The target was the phosphopantetheine attachment site from Thermomonosporaceae.

Target sequence: MTRSETISHDELQSWLLDRIAFYLDRPAENIDPAVELARYGVDSVYAISIISDIEDHLQVEVDVAEARRRETVTDLTDYLLDLVA

Starting nanobody sequence: EVQLVESGGGLVQPGGSLRLSCAASGFTSSGRHMSWVRQAPGKGLEWVATISLRRGDTEYVDSVKGRFTISRDNAKKSLYLQMNSLRAEDTAVYYCAKIHSGRPGEISRGQGTLVTVSS

All structures and outcomes here came from computational prediction, not from laboratory measurement.

The first step, E59D in the binder's CDR2 (numbered sequentially along the chain), was predicted to be deleterious. Glu59 had rested against the target's Val64, Ala65 and Arg68, forming a salt bridge with the arginine. Aspartate kept the bridge but packed only against Ala65, and the backbone of binder Tyr60 lost its hydrogen bond to Arg68. The shorter side chain probably lacked the reach this patch needed, and the start remained the running best.

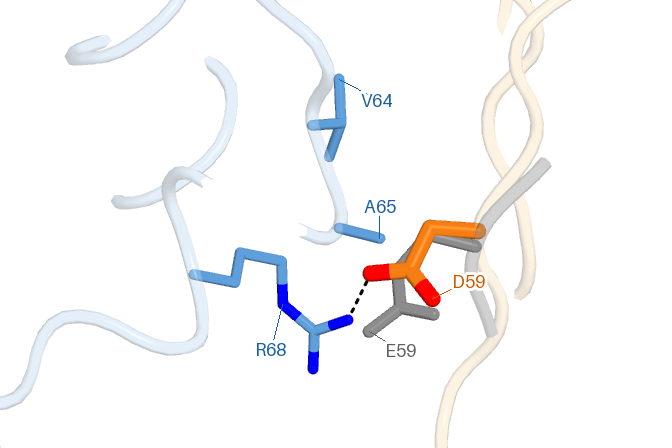
E59D is shown with the old side chain in gray, the new one in orange, and target Val64, Ala65 and Arg68 in blue. Each close-up shows one of several predicted models, with close polar atoms joined by dashes; the text follows the consensus of the predictions, so the two can differ.

R54K, also in CDR2, was predicted to be neutral and was not kept. Arginine and lysine each only grazed target Glu61, so exchanging one long, positive side chain for another altered little.

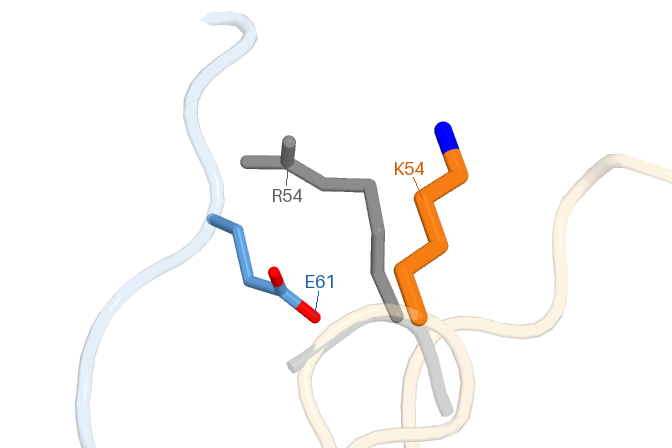
R54K is shown beside target Glu61.

In CDR3, R103P left predicted binding about the same and was set aside. Arg103 had brushed the target's Tyr23 and Ser49, while proline made similarly faint contact with Phe22. This position appeared to contribute little through its side chain.

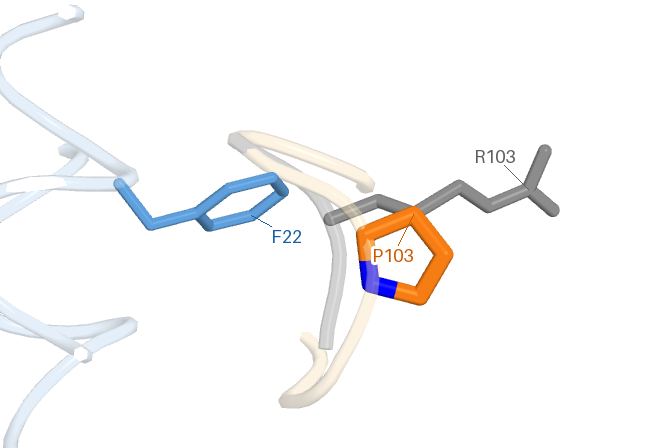
R103P appears with target Phe22.

With G102F in the same loop, the modelled interface deteriorated sharply. The backbone of Gly102 had hydrogen-bonded to target Tyr23 and Asp53, whereas the phenylalanine variant could not be placed reliably on the target. Glycine, which was retained, may have allowed a close approach that left no room for a ring.

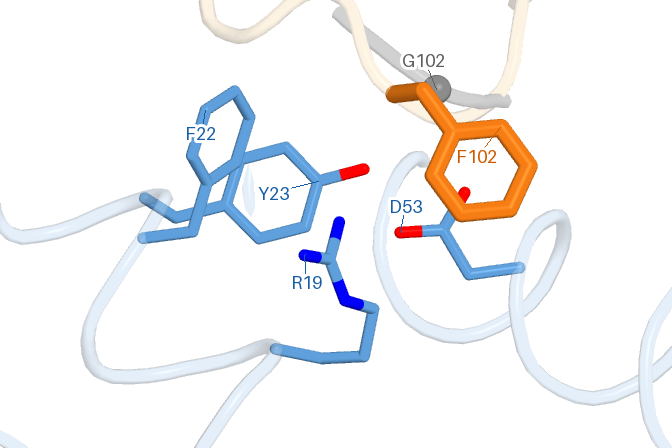
G102F is drawn with target Arg19, Phe22, Tyr23 and Asp53.

The CDR2 variant R54S was predicted to bind more tightly and became the running best. Where arginine had hardly met target Glu61, serine formed a hydrogen bond to it, and binder Arg55 now packed against the same glutamate. Although a bond from binder Gly102 to target Tyr23 was among the contacts lost, a short hydroxyl side chain seemed to suit this spot better than either long, positive one.

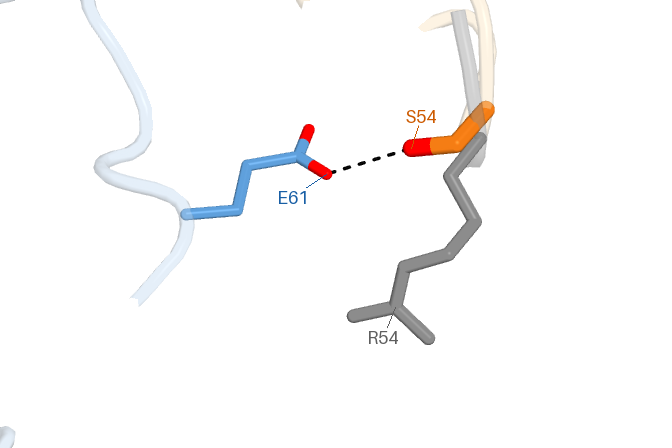
R54S is seen next to target Glu61.

On this new background, E59V was expected to hurt badly and was dropped. Valine preserved the packing against target Val64 and Ala65 but gave up the salt bridge to Arg68, and binder Tyr60 lost its backbone bond to that arginine. Nonpolar contact alone was apparently a poor replacement for the charge pair.

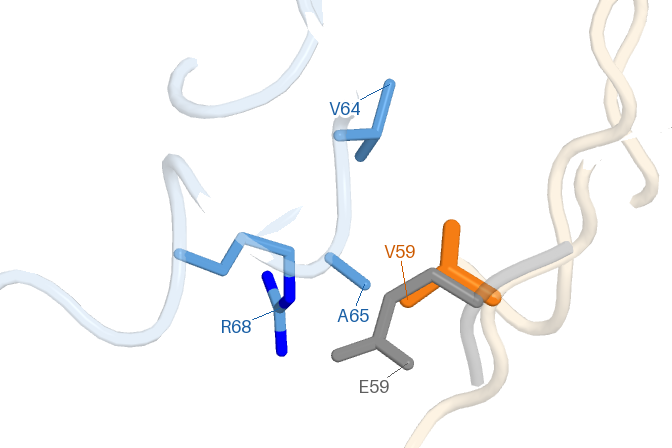
E59V is shown with target Val64, Ala65 and Arg68.

The next step repeated E59D, now alongside Ser54, and predicted binding was weaker. Aspartate again held the salt bridge to target Arg68 while losing the packing on Val64 and Arg68, and binder Arg32 lost its bridge to target Asp56. Taken with the valine result, this suggested that both charge and length mattered, and Glu59 stayed.

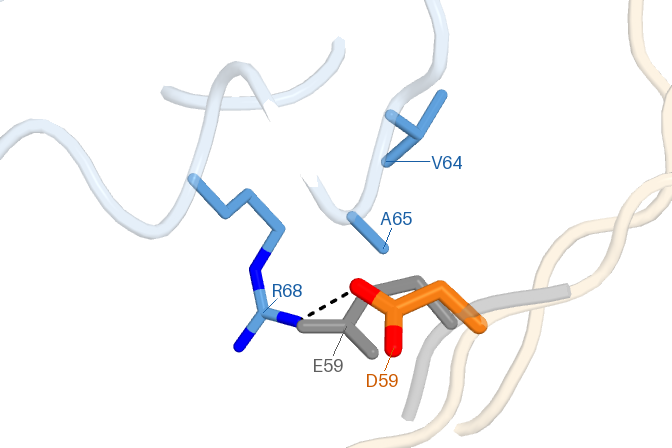
E59D appears beside target Val64, Ala65 and Arg68.

S101G in CDR3 was predicted to be beneficial and was carried forward. Ser101 had lain against target Ser52 and Asp53 and hydrogen-bonded to Asp56. Glycine only skimmed the surface, but the backbone of neighbouring binder Gly102 regained its bond to target Tyr23. Removing the side chain may have let the loop settle more favorably, outweighing the contacts surrendered.

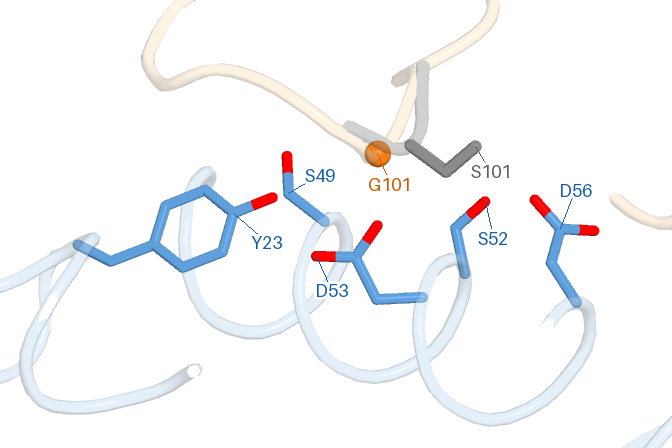
S101G is drawn with target Tyr23, Ser49, Ser52, Asp53 and Asp56.

The CDR1 substitution R32H made no appreciable difference to the modelled interface and was not adopted. Arginine's salt bridge to target Asp56 gave way to histidine packing against Glu55 and Glu61, plausibly an even trade.

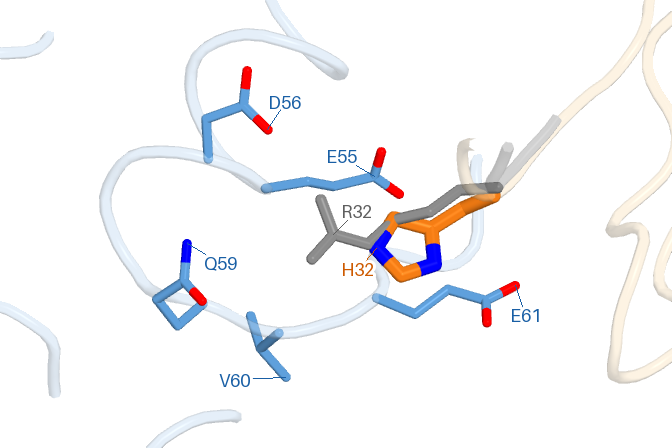
R32H is shown with target Glu55, Asp56, Gln59, Val60 and Glu61.

Predicted binding was far weaker with D57R in CDR2, so the running best stood. Asp57 had sat close to the like charge of target Asp63, which might make a positive residue look attractive, yet the arginine variant yielded no dependable binding geometry. The contacts did not explain this, though bulk or repulsion from nearby binder Arg55 could have played a part.

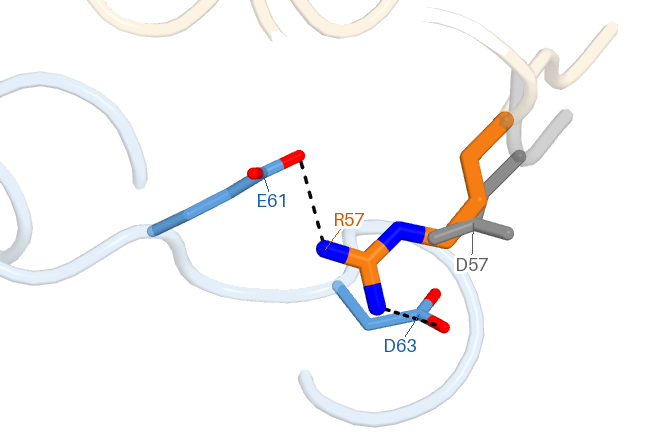
D57R appears with target Glu61 and Asp63.

H33Q in CDR1 was expected to hurt and was discarded. His33 had hydrogen-bonded to target Glu55 while packing against Glu61 and Val64. Glutamine kept the Glu55 bond and made one to the backbone of Val62, but lost the packing. The flat histidine ring probably offered a fit that hydrogen bonds alone could not replace.

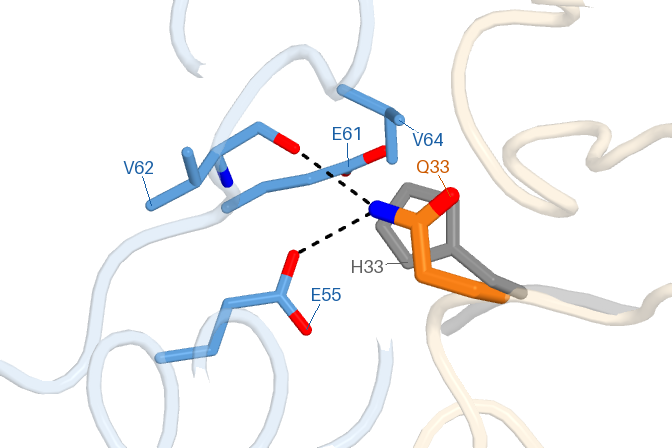
H33Q is seen with target Glu55, Glu61, Val62 and Val64.

T50R in CDR2 was predicted to be strongly deleterious and was not retained. Thr50 had made only glancing contact with target Ile48 and Val64. Arginine formed a salt bridge to Glu55, bonded to the Val62 backbone and packed against Val64. However, binder His33 lost its hold on Glu55 and Val64, and binder Trp47 lost its packing against target Val45. The large newcomer seemed to win its contacts by displacing more valuable ones.

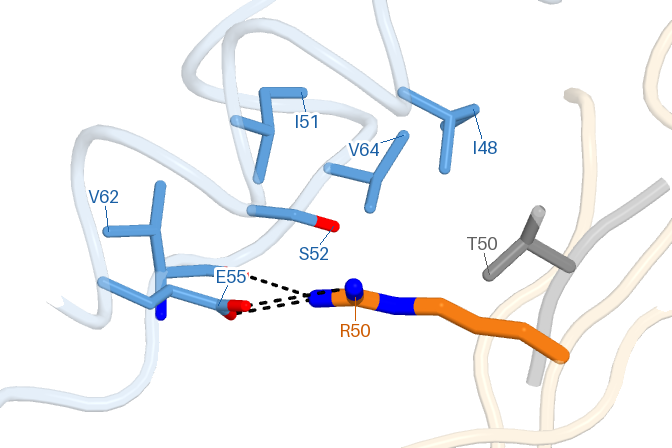
T50R is drawn with target Ile48, Ile51, Ser52, Glu55, Val62 and Val64.

The modelled interface improved with G31I in CDR1, which joined Ser54 and Gly101 in the running best. Neither glycine nor isoleucine touched the target consistently, and the only contact change was that binder His33 no longer packed against target Val64. The contacts therefore left the gain unexplained, although an effect on loop shape was possible.

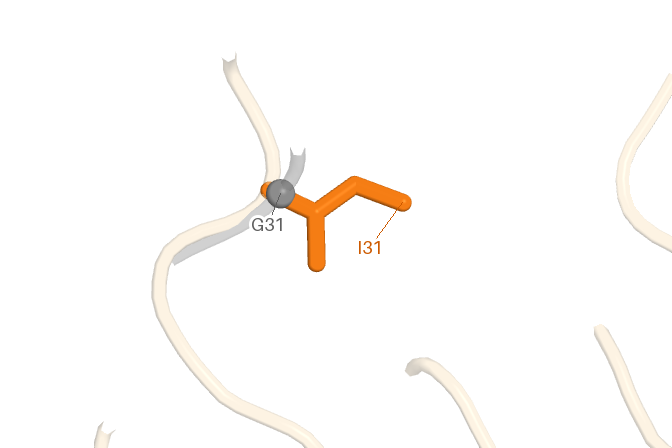
G31I is shown with no target residue near enough to be drawn.

The CDR3 variant I99F was predicted to bind more weakly, so isoleucine stayed. Both side chains lay against target Val45, Ile48 and Ser49. With phenylalanine, however, the backbones of binder His100 and Gly102 lost their bonds to target Ser49 and Tyr23, respectively, while Gly102 gained one to Arg19. The larger ring probably shifted the adjoining loop.

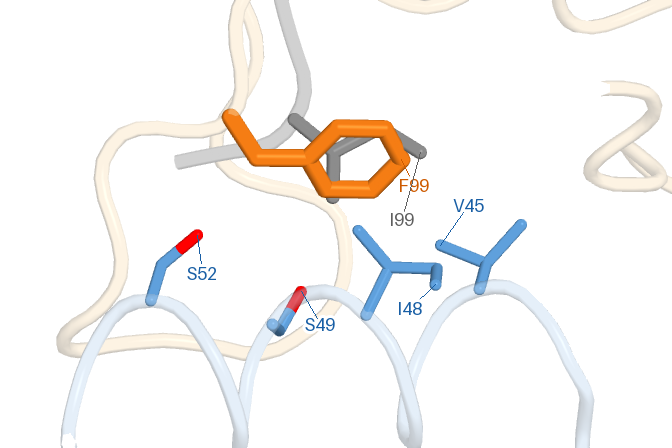
I99F appears with target Val45, Ile48, Ser49 and Ser52.

Back in CDR2, E59F made the modelled interface deteriorate severely and was rejected. No trustworthy arrangement of the complex emerged. Phenylalanine could not supply glutamate's salt bridge to target Arg68, and it may also have crowded Val64 and Ala65.

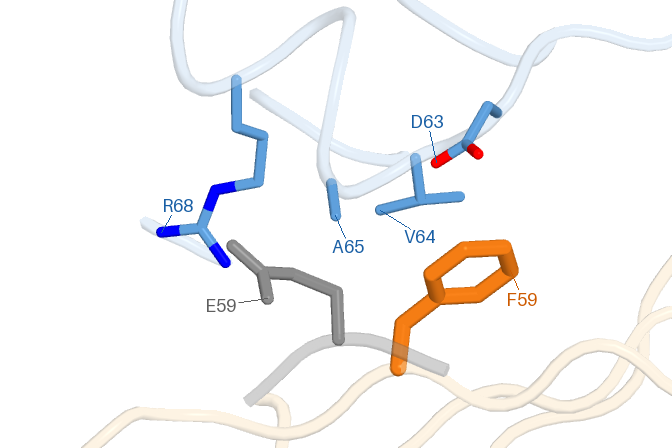
E59F is shown beside target Asp63, Val64, Ala65 and Arg68.

E59W was predicted to be highly deleterious, leaving the running best unchanged. Where glutamate had fitted against target Val64, Ala65 and Arg68, the tryptophan variant had no reliable placement. Every uncharged replacement tried here had fared very poorly, which pointed to the importance of the salt bridge.

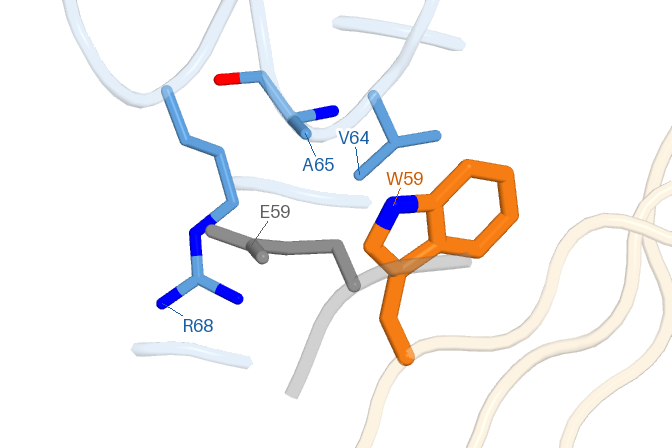
E59W is drawn with target Asp63, Val64, Ala65 and Arg68.

D57S in CDR2 was expected neither to help nor to hurt, and it was not carried forward. Aspartate had packed against target Asp63 despite their shared charge, and serine made a hydrogen bond there instead. The lost packing may have offset the friendlier chemistry, or the repulsion may have cost little to begin with.

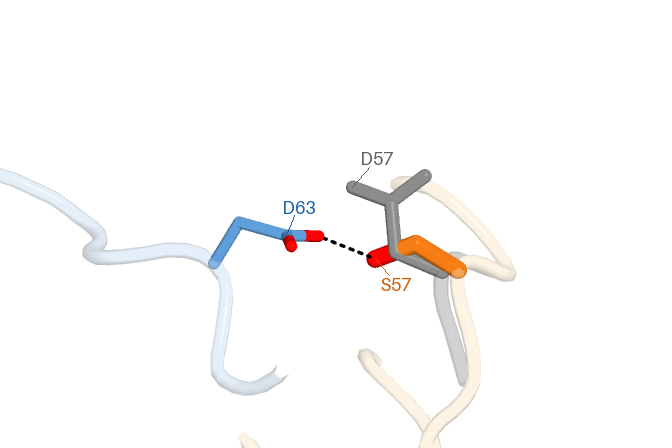
D57S is seen next to target Asp63.

The best design overall carried G31I+R54S+S101G and was predicted, with a confidently modelled interface, to bind much more tightly than the start.

Final sequence: EVQLVESGGGLVQPGGSLRLSCAASGFTSSIRHMSWVRQAPGKGLEWVATISLSRGDTEYVDSVKGRFTISRDNAKKSLYLQMNSLRAEDTAVYYCAKIHGGRPGEISRGQGTLVTVSS

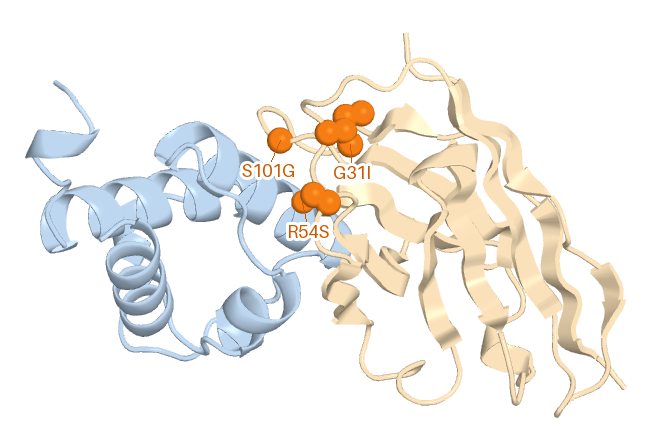
The whole final complex is shown with the target in pale blue, the binder in pale orange and the G31I+R54S+S101G positions as orange spheres.

Against this target, the predictions favored a binder with glutamate at position 59, long enough to lie against target Val64 and Ala65 and charged to pair with Arg68. The target's acidic Glu55, Asp56 and Glu61 were met by binder Arg32, His33, Ser52, Ser54 and Arg55. Within that group, histidine was preferred to glutamine at 33, and a small hydrogen-bonding side chain to a long, positive one at 54.

The binder's framework Trp47, which was never varied, joined Ile99 in covering the target's hydrophobic Val45 and Ile48. In CDR3, the predictions favored glycines at 101 and 102, with the loop's backbone bonding to target Tyr23, Ser49 and Asp53, and binder Pro104 resting against target Phe22, Tyr23 and Tyr46. Isoleucine was preferred to glycine at binder position 31 without any steady contact, while His32, Ser57 and Pro103 were tolerated.

The predictions argued against shortening or neutralizing binder Glu59, placing arginine at 50 or 57, and introducing phenylalanine at 99 or 102. At these positions, preserving the fit of the surrounding interface appeared to matter more than offering the target a larger side chain.